# Designing an antibody Fv against a putative Se/S carrier protein

A tryptophan set in a helix, with aspartates close by, was the most distinctive residue at this site on the target, a putative Se/S carrier protein-like domain-containing protein from Eubacteriales. The binder was an antibody Fv. The structures and effects described here all came from computer prediction, and none was measured.

Target: MKQSRMILCRSQSEALLLSRKLSACGIDARLARPPRSPKVRSCSWGLEIETQASDWAADCLADMPPDVWSWEDGG

Starting heavy and light variable domains: VH: QVQLVQSGAEVKKPGSSVKVSCKASGYTFTNYAIHWVRQAPGQGLEWMGWIDPEDGNTQYNEKFKGRVTITADKSTSTAYMELSSLRSEDTAVYYCARPQKISFYWGQGTTVTVSS VL: DIQMTQSPSSLSASVGDRVTITCKASQNINTNLAWYQQKPGKAPKSLISSASTLQSGVPSRFSGSGSGTDFTLTISSLQPEDFATYFCQQNSRRPLTFGQGTKVEIK

Residues are numbered sequentially along each chain, without an antibody numbering scheme. In the starting model, the light chain faced the target helix bearing Gln52, Ala53, Asp55, Trp56 and Asp59. The heavy chain reached this helix too, and also covered a helical stretch from Arg20 to Cys25 and the adjoining loop at Gly26. Each mutant was compared with the parent, meaning the best design up to that point.

## The helix around target Trp56

The first mutant carried light N91I, in CDR-L3, where Asn91 only grazed target Trp56. The edit was predicted to improve binding, and the mutant became the parent. Ile91 packed against Trp56, probably because a branched hydrocarbon suits the broad indole ring better than a polar amide does.

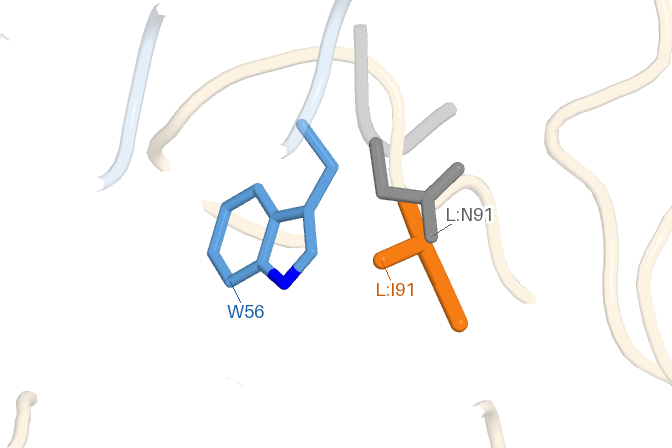
Light N91I beside target Trp56, with the old side chain in gray, the new one in orange and the target in blue. The close-ups each come from a single predicted structure, whose polar contacts are dashed; the text goes by what most predictions agree on, which may be fewer bonds.

Heavy I102L altered CDR-H3. Ile102 had touched target Gln52 and Ala53 in the starting model, but it made no consistent contact in the parent. The change was computed to be strongly favorable and was carried forward. Leu102 rested on both Gln52 and Ala53. The two side chains are isomers, so shape was the likely cause: leucine branches one carbon farther from the backbone and may have fitted the helix surface more easily.

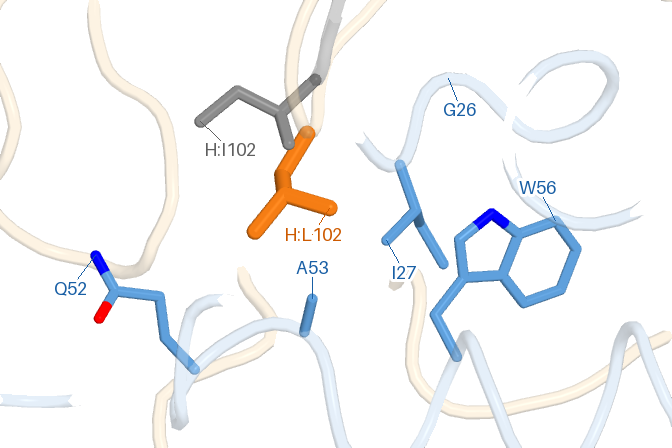
Heavy I102L with target Gly26, Ile27, Gln52, Ala53 and Trp56.

Heavy E54D + L102K shortened the CDR-H2 glutamate that lay against target Arg20 and put a charge in place of the leucine on Gln52 and Ala53. Together they were predicted to impair binding severely, and the model could no longer place the Fv reliably. Burying a lysine at a mostly nonpolar contact would be costly, although its effect could not be separated from that of Asp54.

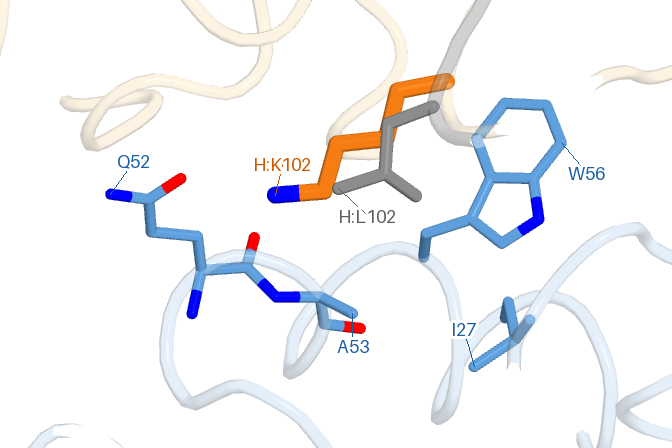
Heavy L102K with target Ile27, Gln52, Ala53 and Trp56.

Heavy L102F replaced the same leucine, still packed on Gln52 and Ala53, with an aromatic ring. This was computed to be unfavorable. Phe102 kept those partners and reached target Glu50, while heavy Lys101 gained a salt bridge to Glu50 and light Ser92 a hydrogen bond to target Asp55. The added contacts did not explain the result; the rigid ring may simply have fitted less well than leucine.

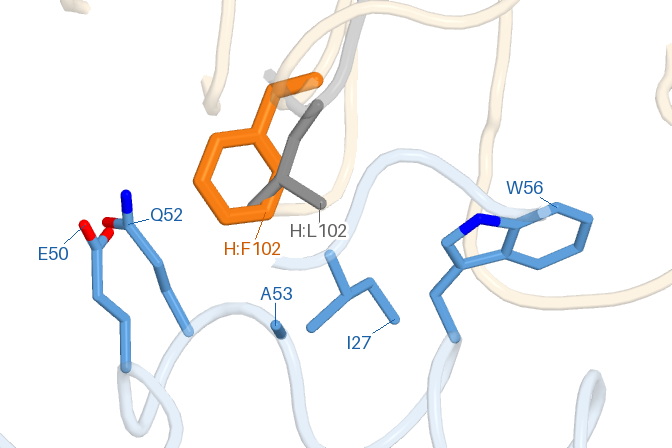
Heavy L102F with target Ile27, Glu50, Gln52, Ala53 and Trp56.

## The stretch from target Arg20 to Gly26

Heavy D52E lengthened a CDR-H2 aspartate that formed salt bridges with target Arg20 and Lys21. Predicted binding was essentially unchanged, and the parent was retained. Glu52 kept the bridge to Lys21 and touched Ala24, but no longer paired with Arg20. Heavy Glu54 also left Arg20, and heavy Asp55 lost its bridge to Lys21. These charge pairs apparently contributed little individually, as is common where water competes for them.

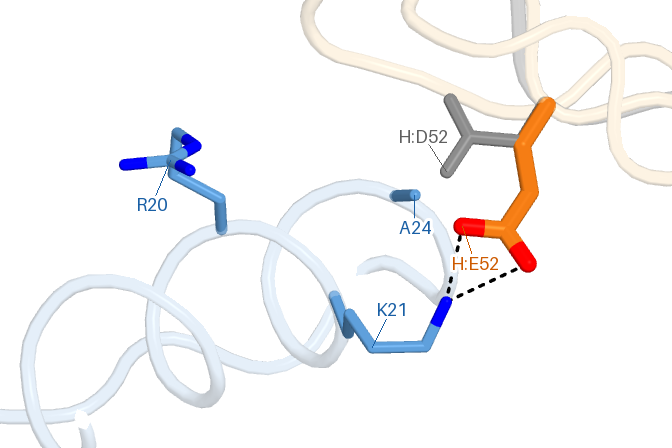
Heavy D52E with target Arg20, Lys21 and Ala24.

In heavy Y32W + P99G, the residues replaced were a CDR-H1 tyrosine lying on target Gly26 and a CDR-H3 proline lying on Cys25. The pair was computed to be highly unfavorable. Trp32 merely brushed Ser23, Ala24 and Gly26, and Gly99 had no lasting contact. Heavy Asn31 lost its backbone hydrogen bonds to Ser23 and Ala24, and heavy Leu102 slipped off Gln52. New contacts, from heavy Lys101 to target Asp28 and from light Asn30 and Thr31 to Gln52, suggested a shifted Fv. The larger ring, the more flexible loop or both could have been responsible.

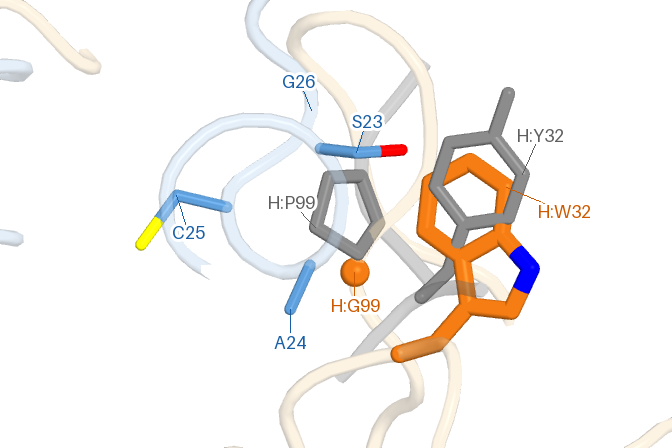
Heavy Y32W + P99G with target Ser23, Ala24, Cys25 and Gly26.

Heavy N31H changed the CDR-H1 residue whose backbone hydrogen-bonded to target Ser23 and Ala24. The edit was computed to be about neutral and was not kept. His31 made the same bonds, as might be expected of a contact that used the main chain.

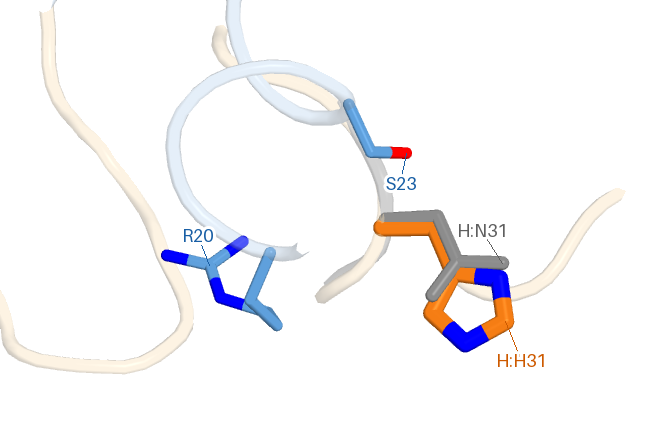
Heavy N31H with target Arg20 and Ser23.

## The light chain opposite target Gln52 and Trp56

Light I91N + L96W changed two CDR-L3 residues that both packed on target Trp56. A large loss of binding was predicted, with no dependable docked arrangement. Asn91 had been compatible with docking in the starting design, so suspicion fell on Trp96, which may have crowded the target's indole. The reversion probably gave up useful packing as well.

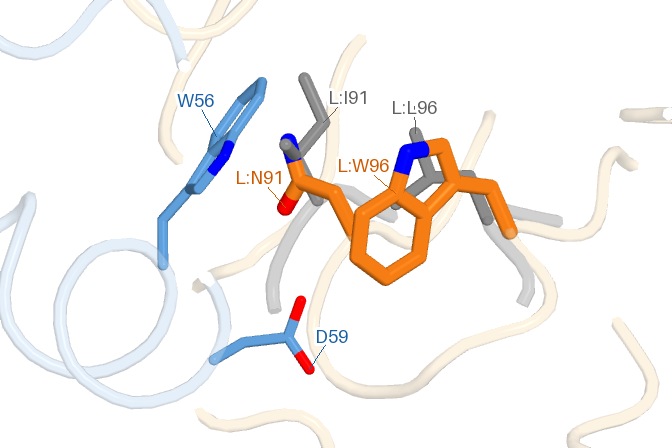
Light I91N + L96W with target Trp56 and Asp59.

The next mutant was light S92G + L96R. Ser92 had only glancing contact with target Asp55, Trp56 and Asp59, whereas Leu96 sat against Trp56. This combination was predicted to impair binding greatly, and the Fv's position became uncertain. Arginine can stack on tryptophan, but here it may have brought a long, charged group into a snug nonpolar space. Gly92 could also have loosened the loop.

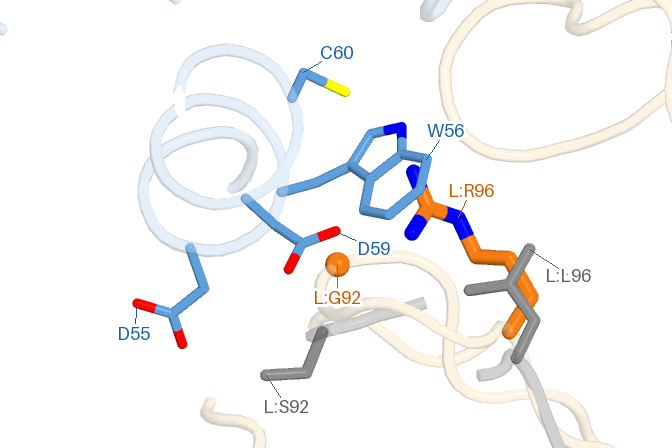
Light S92G + L96R, laid onto the parent's pose, with target Asp55, Trp56, Asp59 and Cys60.

Light S50H + L96W enlarged both the CDR-L2 serine that touched target Gln52 and the leucine on Trp56. The computed effect was very unfavorable, and no trustworthy complex emerged. Every mutant that replaced Leu96 had thus behaved alike, which pointed to a need for a medium-sized aliphatic residue there. Each had carried a second edit, however, so this remained an inference.

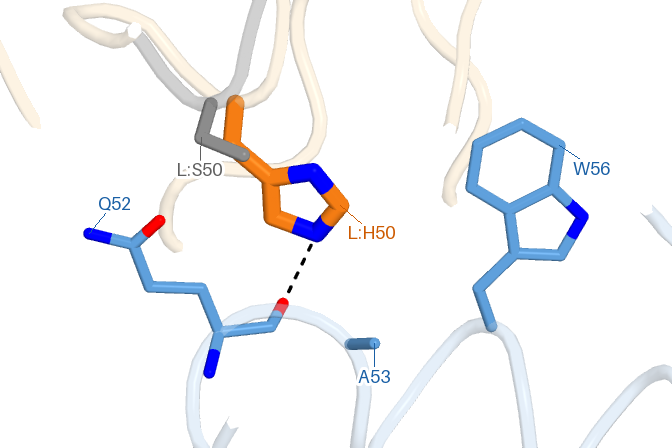
Light S50H with target Gln52, Ala53 and Trp56.

## The CDR1 loops of both chains

Heavy Y32P put proline in place of the tyrosine covering target Gly26. The model predicted that it would impair binding. Pro32 packed on Ala24 instead, and neighboring heavy Asn31 traded its backbone hydrogen bonds to Ser23 and Ala24 for side-chain contacts with them. Proline restricts the main chain and lacks an amide hydrogen, so it probably distorted CDR-H1.

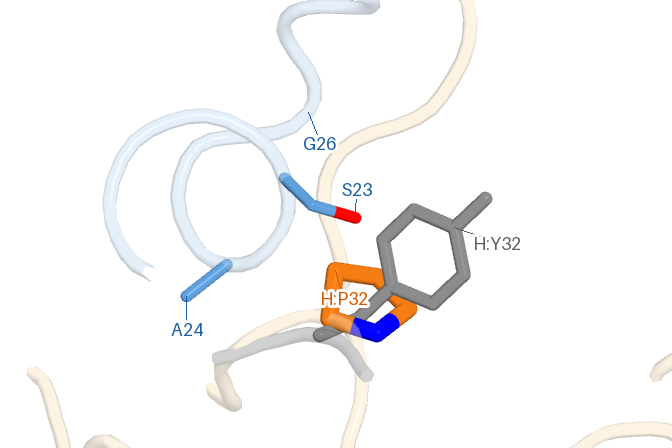
Heavy Y32P with target Ser23, Ala24 and Gly26.

Light N30Y exchanged a CDR-L1 asparagine, hydrogen-bonded to target Asp55, for a large aromatic residue. Binding was predicted to be heavily impaired. Tyr30 lay against Met1 and Gln52 and did not keep the bond. Heavy His35 gained contact with Trp56, heavy Gln59 with the Asp59 backbone, and light Thr31 with Gln52. Meanwhile heavy Asn31 lost its backbone bonds and heavy Tyr32 left Gly26. The ring seemed to have displaced the whole Fv, disturbing even the other chain's contacts.

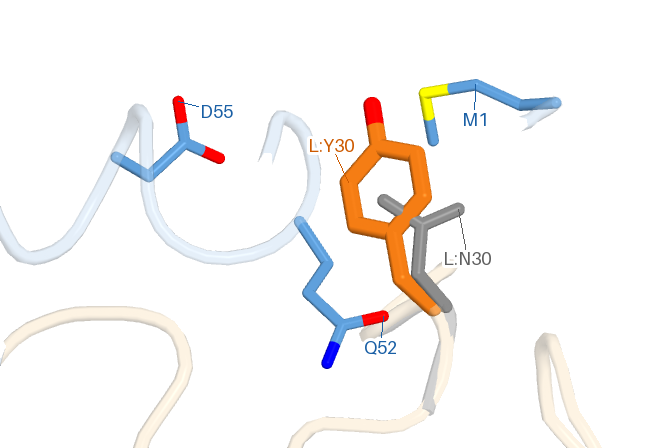
Light N30Y, with the old binder laid onto the new pose, beside target Met1, Gln52 and Asp55.

Heavy V32, introduced by the edit Y32V, likewise removed the ring that lay on target Gly26. Computed binding hardly moved, and the parent stayed in place. Val32 only skimmed Ser23 and Ala24, and heavy Asp52 lost its salt bridge to Lys21. The tyrosine's packing therefore appeared dispensable. Unlike Pro32, valine left the Asn31 backbone bonds intact, suggesting that loop conformation mattered more.

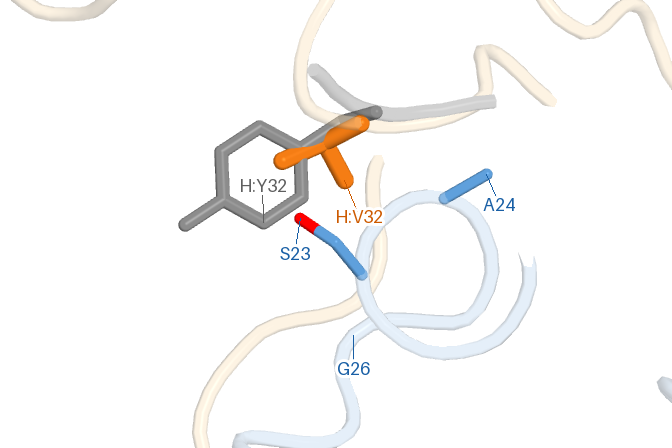
Heavy Y32V with target Ser23, Ala24 and Gly26.

## Around target Arg20 and Asp59

Heavy E54Y + F104L combined an edit to the glutamate resting on target Arg20 with one at a CDR-H3 phenylalanine that had no regular target contact. The mutant was computed to be favorable and became the parent. Tyr54 packed on Arg20, where an aromatic ring could make a cation–π interaction. Leu104 remained off the target, but heavy Pro99 gained contact with Gly26, perhaps through a small adjustment of CDR-H3. Heavy Asp52 and Asp55 lost their bridges to Lys21. Neither edit was tested alone, so the gain could not be assigned to one.

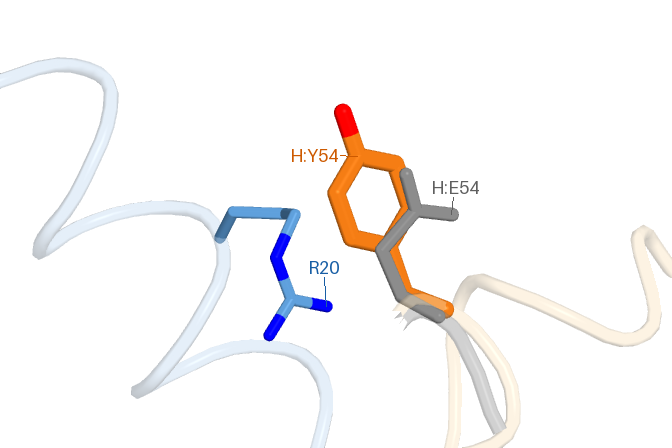
Heavy E54Y beside target Arg20.

Heavy D55W + light R93Y replaced a CDR-H2 aspartate, now only just reaching target Arg20 and Lys21, and a CDR-L3 arginine that lay against target Asp59. The edits were predicted to impair binding sharply and were discarded. Heavy Trp55 spread over Leu17, Arg20 and Lys21, while light Tyr93 made only faint contact with target Asp55, Trp56 and Asp59. Both edits removed a charge opposite to that of the nearby target surface, and either could have caused the loss.

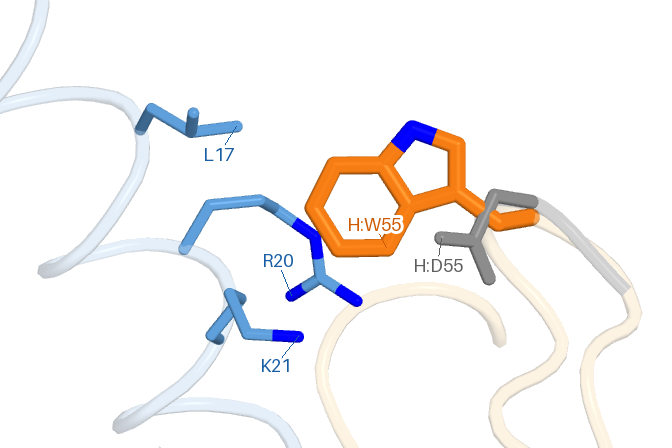
Heavy D55W with target Leu17, Arg20 and Lys21.

## What the target wants from a binder

The best design carried light N91I and heavy I102L + E54Y + F104L. It was predicted to bind far better than the starting Fv, and its interface was modelled with confidence.

Final design: VH: QVQLVQSGAEVKKPGSSVKVSCKASGYTFTNYAIHWVRQAPGQGLEWMGWIDPYDGNTQYNEKFKGRVTITADKSTSTAYMELSSLRSEDTAVYYCARPQKLSLYWGQGTTVTVSS VL: DIQMTQSPSSLSASVGDRVTITCKASQNINTNLAWYQQKPGKAPKSLISSASTLQSGVPSRFSGSGSGTDFTLTISSLQPEDFATYFCQQISRRPLTFGQGTKVEIK

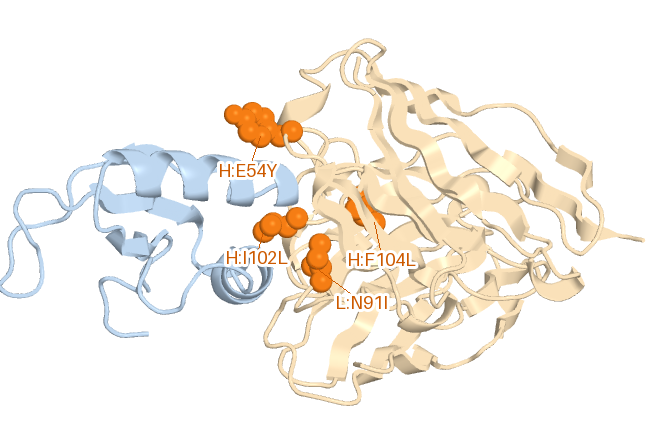
The final complex, with the target in pale blue, the binder in pale orange and the side chains that differ from the start as orange spheres.

The predictions favored medium-sized aliphatic side chains against the Trp56 helix: light Ile91 and Leu96 on Trp56, and heavy Leu102 on Ala53. Polar residues bordered this core. Light Asn30 and Asn32 hydrogen-bonded to target Asp55, the small light Ser50 met Gln52, and light Arg93 and Arg94 faced Asp59, with Arg94 forming a salt bridge.

On the other side, the models favored a CDR-H1 backbone able to hydrogen-bond to target Ser23 and Ala24 through heavy Asn31 and Ala33, with some freedom in the side chains at 31 and 32. Heavy Trp50 and Pro99 covered Cys25. Heavy Asp52 and Tyr54 met Arg20, the tyrosine being supported only alongside Leu104, while salt bridges to Lys21 appeared expendable.

The predictions argued against phenylalanine at heavy 102, proline at heavy 32 and tyrosine at light 30. Less certainly, because the evidence came from paired edits, they also disfavored bulk or charge at light 96, lysine at heavy 102, and aromatic replacement of heavy Asp55 and light Arg93. Added contacts did not compensate when a mutant appeared to disturb the fit of the loops.